A minibinder against the addiction module antidote protein of Parasutterella

The surface that this binder covered was a stretch near the N-terminus of the target, an addiction module antidote protein from Parasutterella. It offered exposed tyrosines at one end, followed by a helix bearing hydrophobic side chains among acidic ones.

The target sequence was: MNKIKLCKPYDPVDYLESKEDYALYLQSCFEDDPGDGSLIKSAILDIAKAKGMAEVARKSGLTREGLYKALGPAGNPKFGTVTKILSALGIELRPIVAPQIKTA

The starting binder, 72 residues long, was: HSIEEYIENIIYLLSQGDFTNIKILLRRIKRKMPEDKREIAFDALLRYQEIVKDEEIKERFLNLLYKDLLKD

Backbone model:
């Protein structure tokens, strides 16, 4: 097989190959979210793209268009919608005790 | 994904100021790559940061290299 050495623009979706990847990616985005959920929402969209938008929409009870609108830059999905999408991705949210507050 | 691909992507992401995705890729290298490959990436990226002129960017990048690639 001829391996093409190509400098591609980075796309996080290309690295989301397993449910472990989904969870760790989302976790990193939770860490860095500025507090308004914007980074988290963008991460959920990336994961949905990696799994398959049509499948995620079906499993979450949304149309494909509805899923794109909910997770897109202008979307403001209700928390119930977010939990349905996460369930369709095989992701559960569990509370943990936060570590000590960092000064940075 | 080869170690060279990871290094090239991290260099690109640094040019874009995308530290979240740098962190994600560093953690992925640490998790998925054998120690010899992780050392190759660390040495290459440590050498690359020497030509970064913006001191704030350099400091943030160094912190990620030590925290998310070198340390357990």
């Amino acid at each position: 097989m001829n391996k093409i050495k190509l400098c591609k623009p980075y796309d996080p979706v290309d690295y989301l190959e397993s449910k472990e990847d989904y969870a760790l990616y989302l976790q990193s985005c939770f860490e860095d979210d500025p507090g308004d959920g914007s980074l988290i929402k963008s991460a959920i969209l990336d994961i949905a793209k990696a799994k398959g938008m049509a499948e995620v929409a079906r499993k979450s009870g949304l149309t494909r268009e509805g899923l794109y609108k909910a997770l897109g830059p202008a979307g403001n999905p209700k928390f119930g919608t977010v939990t349905k999408i996460l369930s369709a991705l095989g992701i559960e949210l569990r509370p943990i005790v936060a570590p000590q507050i960092k000064t940075a | 994904h080869s170690i060279e691909e990871y290094i090239e992507n991290i260099i690109y992401l640094l040019s874009q100021g995308d530290f979240t995705n740098i962190k994600i890729l560093l953690r992925r290298i640490k998790r998925k790559m054998p120690e010899d490959k992780r050392e190759i990436a660390f040495d290459a990226l440590l050498r690359y940061q020497e030509i970064v002129k913006d001191e704030e960017i350099k400091e943030r990048f160094l912190n990620l290299l030590y925290k998310d690639l070198l340390k357990d």

Every structure and change in binding described here came from computational prediction, and none was observed experimentally.

The binder's first helix lay against target Tyr10 and Tyr15. Its second helix also reached those rings, then ran along target Leu24, Tyr25 and Ser28, pairing basic side chains with target Glu17, Asp21, Glu31 and Asp32. Each variant was made from, and compared with, the best design so far, which we call the template. Residues belong to the binder unless marked as the target's.

1. In this model, Glu8Lys/Ile24Lys appeared to leave the binder far worse at binding the target. The variant could not be placed reliably. Glu8 had made no steady contact, but Ile24 had rested against target Tyr25 and Ser28, so a charge in that sheltered spot was the likelier problem.

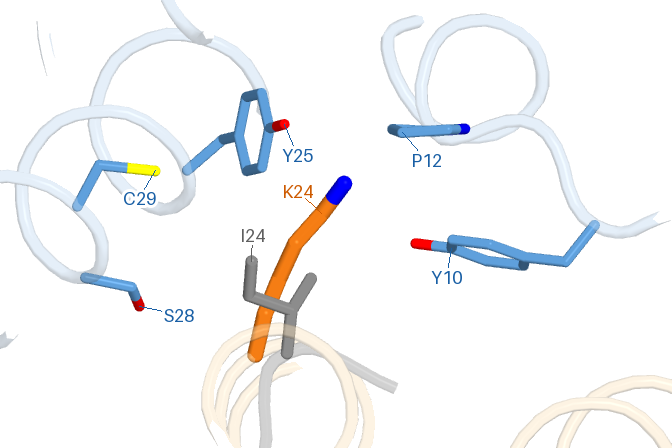
Ile24Lys near target Tyr25 and Ser28, with the old side chain gray, the new one orange and target residues blue. Each close-up shows one of several predicted models, with close polar atoms joined by dashes; some don't hold up in repeat predictions, and the text doesn't count them.

2. In this binder, Asn9Ile/Arg27Lys sharply reduced predicted binding, and no dependable complex emerged. Asn9 had touched target Tyr10 and hydrogen-bonded to target Tyr15, while Arg27 had engaged target Ser28 and Glu31. Isoleucine has no side-chain hydrogen bond to offer, and lysine bridges two partners less readily than arginine, so either could have mattered.

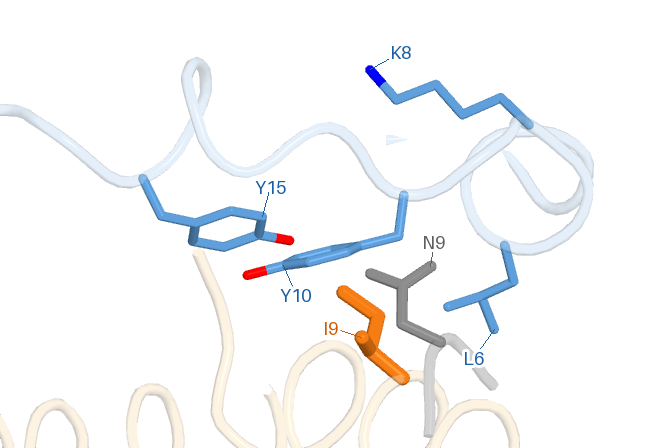
Asn9Ile beside target Tyr10 and Tyr15.

3. His1Pro/Ile24Thr appeared to impair modelled binding severely, leaving the binder's position uncertain. His1 had lain against target Tyr15 and hydrogen-bonded to target Glu17, a bond proline's side chain cannot make. Threonine also offered target Tyr25 less hydrophobic surface than isoleucine had.

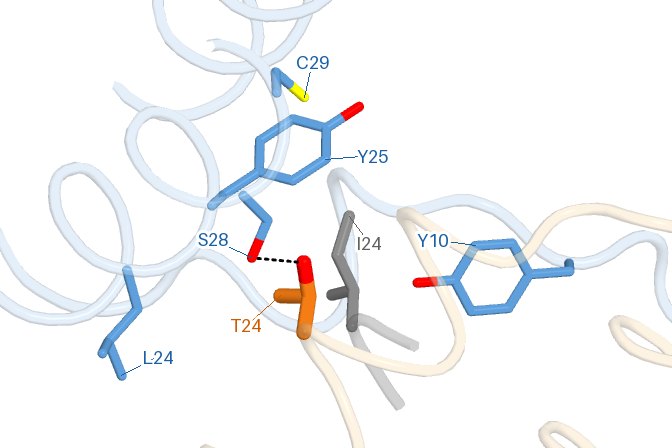
Ile24Thr near target Tyr25 and Ser28.

4. We compared Asn9Ser/Tyr12Gly with the template, and the computed outcome was negative for binding. Ser9 only grazed the two target tyrosines that Asn9 had held, and Gly12 gave up a faint contact with target Tyr10. Glu5 lost its hydrogen bond to target Tyr15, although Arg31 gained contact with target Glu20. The smaller residues probably left the rings poorly covered.

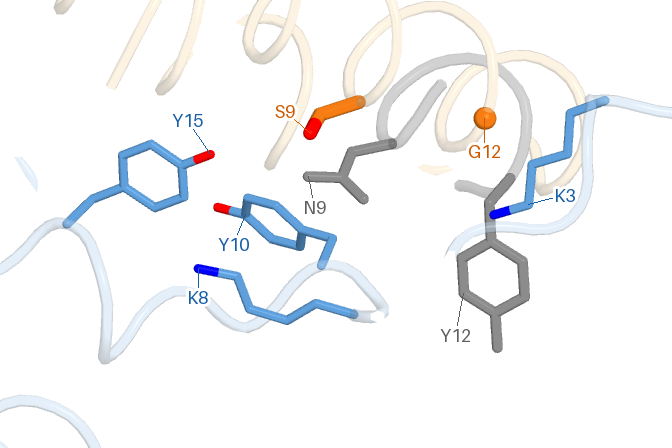
Asn9Ser and Tyr12Gly with target Tyr10 and Tyr15.

5. The predicted outcome of Leu25Met/Arg31Phe was a loss of binding. Met25 still met both target Tyr10 and Tyr15, and Phe31 kept contact with target Leu24 but gave up the salt bridge to target Asp21. Arg28, in the second helix, lost its bonds to target Glu17, Asp21 and the Tyr15 backbone. New contacts, including one from Lys32 to target Asp21, apparently did not compensate.

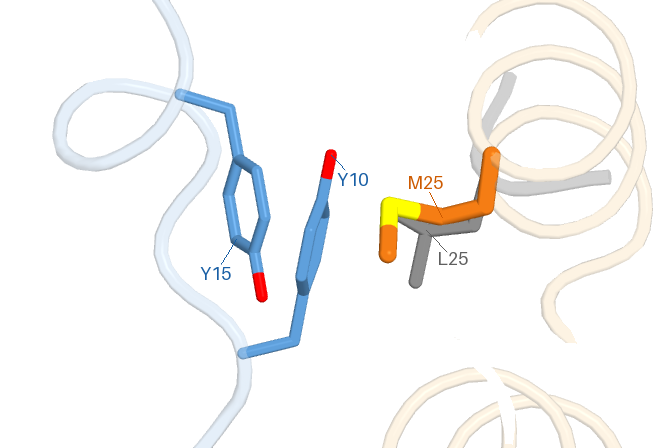
Leu25Met against target Tyr10 and Tyr15.

6. In this model, Ile24Thr/Leu25Phe appeared to leave the binder worse at binding. Thr24 stayed against target Tyr25 and hydrogen-bonded to target Ser28, and Phe25 touched the same tyrosines as leucine. However, Arg28 lost target Glu17 and the Tyr15 backbone, and Arg31 lost target Asp21. With Thr20 and Lys23 making new contacts around target Ser28, this suggested that the helix had shifted.

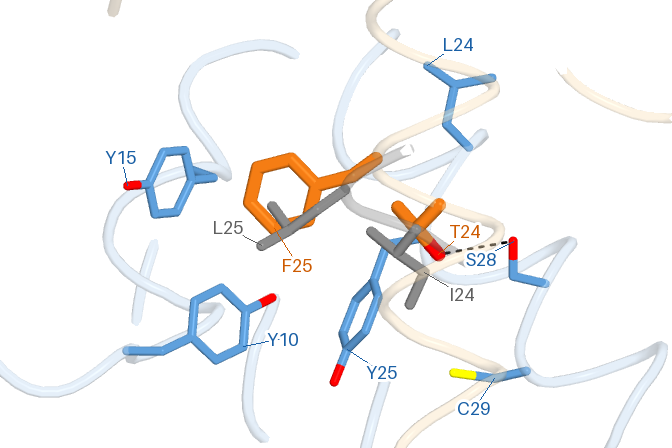
Ile24Thr and Leu25Phe among target Tyr10, Tyr15, Tyr25 and Ser28.

7. Arg31Ser/Ile57Val reduced the binder's predicted binding. Serine hardly reached target Leu24 and could not keep the salt bridge to target Asp21, though Lys32 formed one. Arg28 also let go of target Glu17. Position 57, in the fourth helix, made no steady contact either way, so losing the long, charged side chain at 31 was the more plausible cause.

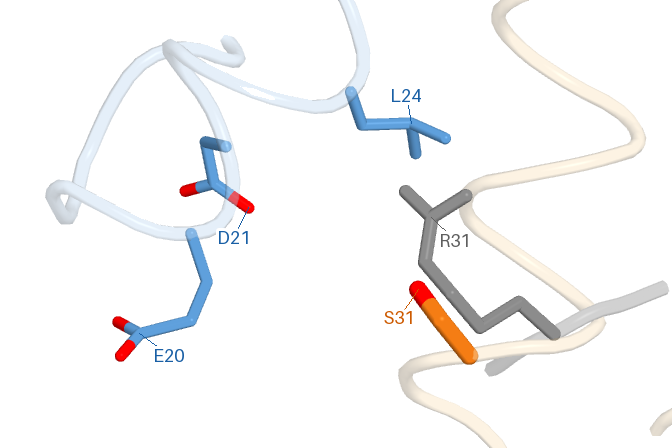
Arg31Ser near target Glu20, Asp21 and Leu24.

8. Leu25Trp/Arg27Asn appeared to impair computed binding greatly, and the model found no trustworthy arrangement. Tryptophan may have been too bulky for leucine's place against target Tyr10 and Tyr15. Asparagine, short and neutral, could not reproduce the salt bridge from Arg27 to target Glu31.

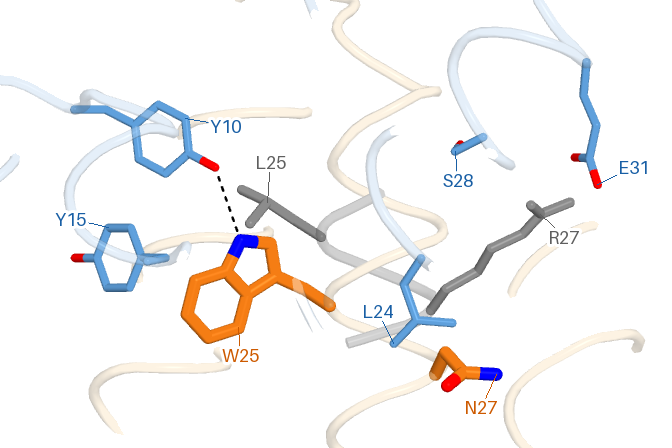
Leu25Trp and Arg27Asn with target Tyr10, Tyr15, Ser28 and Glu31.

9. Set against the template, Tyr6Met/Arg31Phe came out negative for predicted binding. Met6 preserved contact with target Tyr15, though Glu5 lost its bond to that residue. Phe31 again touched target Leu24 while Lys32 took over the pairing with target Asp21. The recurring loss suggested that hydrophobic contact alone was not enough at position 31.

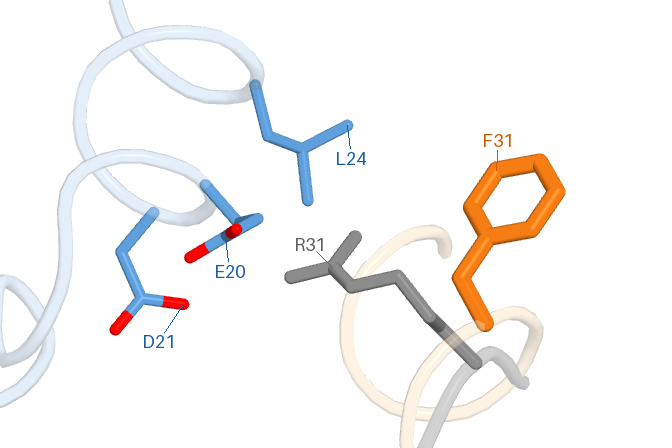
Arg31Phe near target Glu20, Asp21 and Leu24.

10. The outcome of Asn21Gly/Arg28Val was a large loss of predicted binding, with no credible docking. Asn21 had both touched and hydrogen-bonded to target Tyr10, and Arg28 had engaged target Tyr15, Glu17 and Asp21. Glycine and valine are also poorer helix formers than the residues they replaced, but we could not separate these effects.

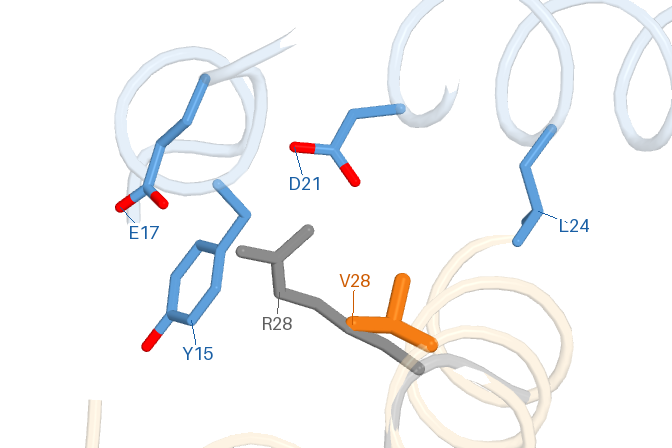
Arg28Val with target Tyr15, Glu17, Asp21 and Leu24.

11. In this model, Leu25Ile/Arg28Lys appeared to leave the binder much worse at binding. No reliable complex was available to inspect. Lysine retained the charge facing target Glu17 and Asp21, whereas isoleucine moved the branch point next to the backbone, which may have spoiled the fit against target Tyr10 and Tyr15.

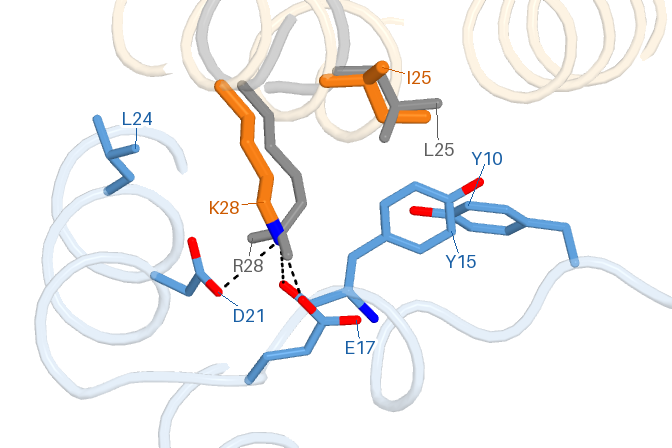
Leu25Ile and Arg28Lys with target Tyr10, Tyr15, Glu17 and Asp21.

12. In this binder, Glu5Gln/Leu13Met greatly reduced expected binding, and its placement became doubtful. Glu5 had hydrogen-bonded to target Tyr15, and Leu13 had leaned on target Tyr10. Both substitutions were chemically mild, and those contacts did not explain so large a loss.

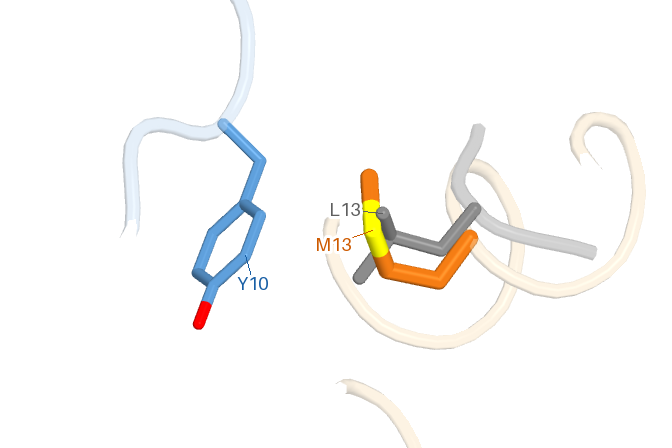
Leu13Met beside target Tyr10.

13. Tyr12Trp/Phe61Leu appeared to improve predicted binding to the target. Where Tyr12 had only brushed target Tyr10, the larger tryptophan ring settled against it. Position 61, in the fourth helix, had no steady target contact before or after. The added aromatic contact was the likely source of the gain, though it was never tested alone. Both substitutions entered the template.

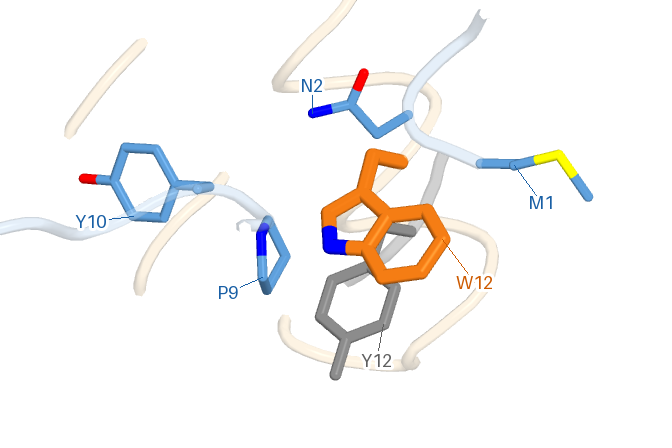
Tyr12Trp near target Pro9 and Tyr10.

14. We compared Arg27Gln/Arg28His with the new template, and the computed outcome was strongly negative for binding. The binder could not be positioned with any certainty. Glutamine could not form a salt bridge with target Glu31, and the shorter, mostly neutral histidine was unlikely to keep those with target Glu17 and Asp21. Their separate costs remained unknown.

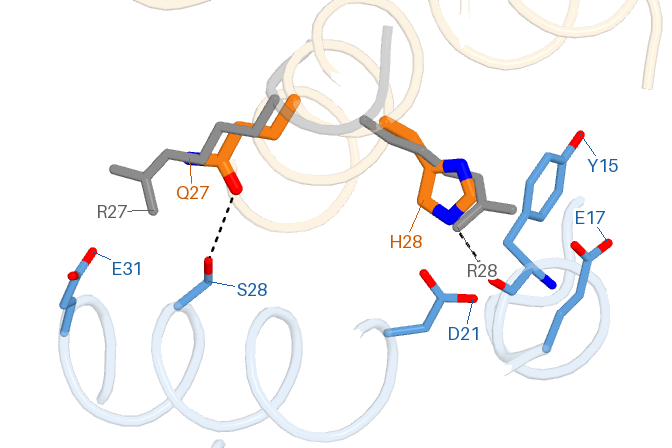
Arg27Gln and Arg28His with target Glu17, Asp21, Ser28 and Glu31.

15. The predicted outcome of Glu5Gly/Tyr6Leu was a steep loss of binding. Gly5 gave up the hydrogen bond to target Tyr15, while Leu6 still touched that ring and Lys32 gained a salt bridge to target Asp21. These modest changes did not account for the size of the drop, though glycine may have loosened the first helix.

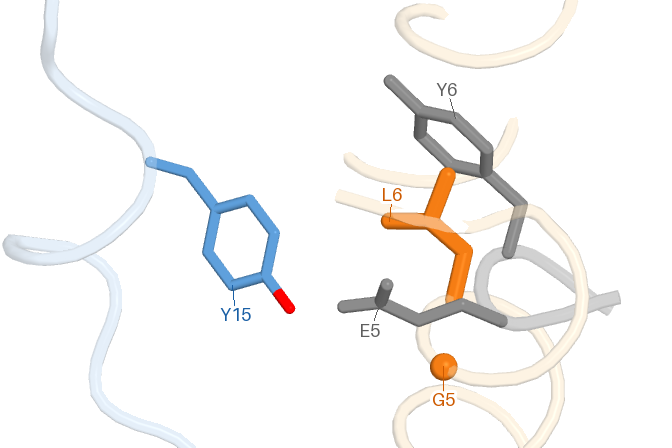
Glu5Gly and Tyr6Leu beside target Tyr15.

16. In this model, Glu5Ile/Leu25Arg appeared to leave the binder far worse at binding, without a convincing complex. Isoleucine could not hydrogen-bond to target Tyr15, and arginine brought a long, charged side chain to where leucine had nestled against target Tyr10 and Tyr15. That site probably needed leucine's shape as well as its hydrophobicity.

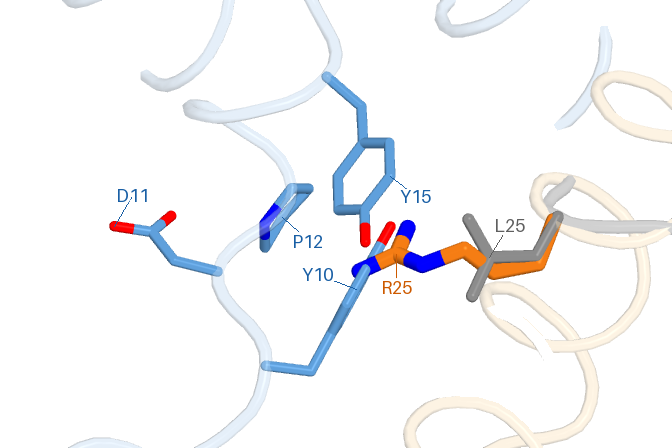
Leu25Arg near target Tyr10 and Tyr15, with the variant laid onto the earlier design's pose.

17. In this binder, Glu8Leu/Arg28Lys did not appreciably alter predicted binding, and we kept the template. Leu8 made no steady contact. Lys28 retained the bonds to target Glu17, Asp21 and the Tyr15 backbone, while trading side-chain packing with target Tyr15 for Asp21. Lys32 gained target Ser18 and Asp21, and Glu5 lost target Tyr15. This tolerance of lysine pointed to Leu25Ile as the trouble in variant 11, although the backgrounds differed.

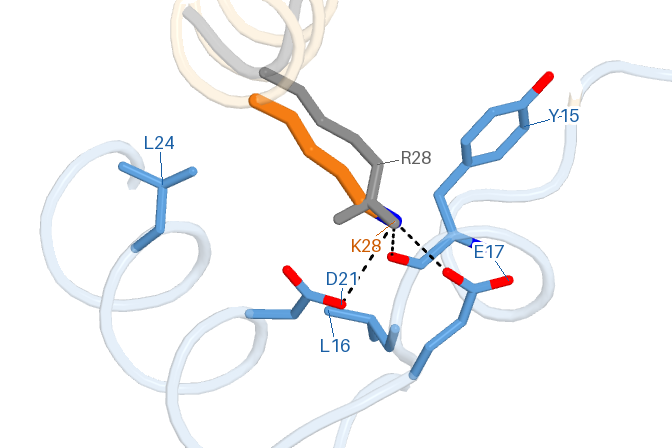
Arg28Lys with target Tyr15, Glu17 and Asp21.

18. Leu13His/Arg27Lys appeared to impair modelled binding badly, and no reliable placement was found. Histidine put a polar ring where leucine had met target Tyr10. Lysine again replaced the arginine linking target Ser28 and Glu31, suggesting, as in variant 2, that charge alone might not suffice there.

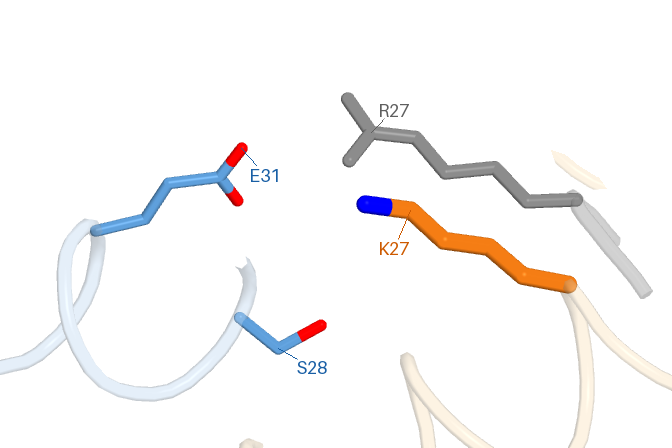
Arg27Lys near target Ser28 and Glu31.

19. Against the template, the computed outcome of Glu8Asp/Arg28Leu was positive for binding. Asp8 made no steady contact. Leu28 gave up arginine's polar bonds and lay against target Asp21 and Leu24. Arg27 also reached target Leu24, Arg31 met target Glu20, and Lys32 formed a salt bridge with target Glu17, while Glu5 lost its bond to target Tyr15. Leucine plausibly added hydrophobic packing while its neighbours served the acidic residues. Both substitutions were kept.

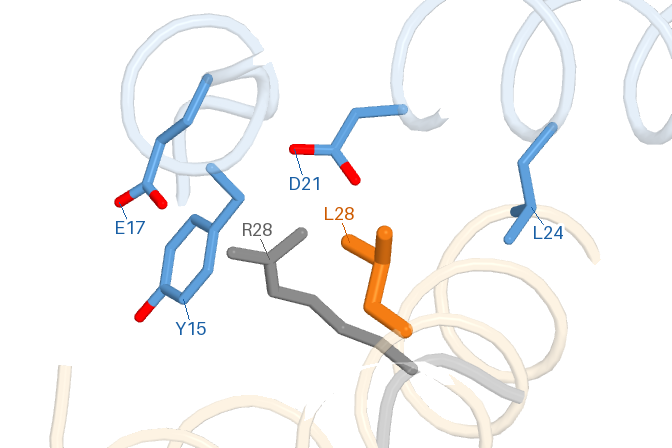
Arg28Leu with target Tyr15, Glu17, Asp21 and Leu24.

The best design overall was therefore variant 19, carrying Glu8Asp/Tyr12Trp/Arg28Leu/Phe61Leu. It was predicted to bind far better than the starting design, with a confidently modelled interface.

Its sequence was: HSIEEYIDNIIWLLSQGDFTNIKILLRLIKRKMPEDKREIAFDALLRYQEIVKDEEIKERLLNLLYKDLLKD

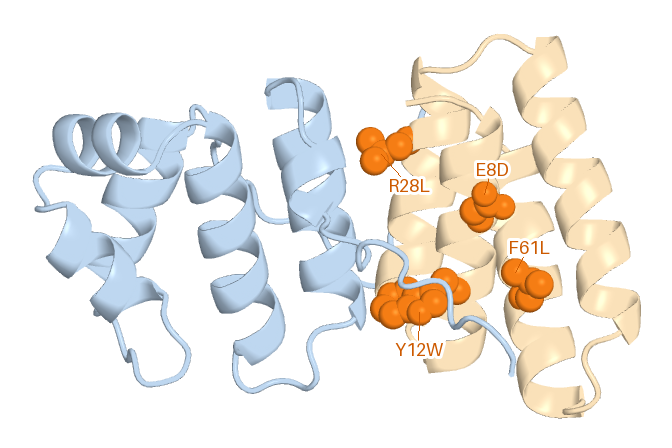
The whole final complex, with the target pale blue, the binder pale orange and side chains that differ from the start as orange spheres.

What, then, did this target want? Because the substitutions came in pairs, our answers for single positions remain inferences. The predictions favored close cover of target Tyr10 and Tyr15: a large aromatic side chain at binder position 12, leucines at 13 and 25, tyrosine at 6, and hydrogen-bonding asparagines at 9 and 21. Along the target's helix, they favored hydrophobic Ile24 against target Tyr25 and Leu28 against target Leu24. Position 28 also tolerated a long basic residue.

Around that core, the predictions favored positive charges facing the target's acids: Lys23 and Arg27 toward target Glu31, Lys23 and the polar Thr20 toward target Asp32, and Arg31 and Lys32 around target Glu17 and Asp21. They weighed against polar residues at 24, any tested replacement of Leu25, Arg27 or Arg31, and glycine in the contacting helices. Variants that replaced Glu5 also fared poorly, although the best design did without its hydrogen bond to the target.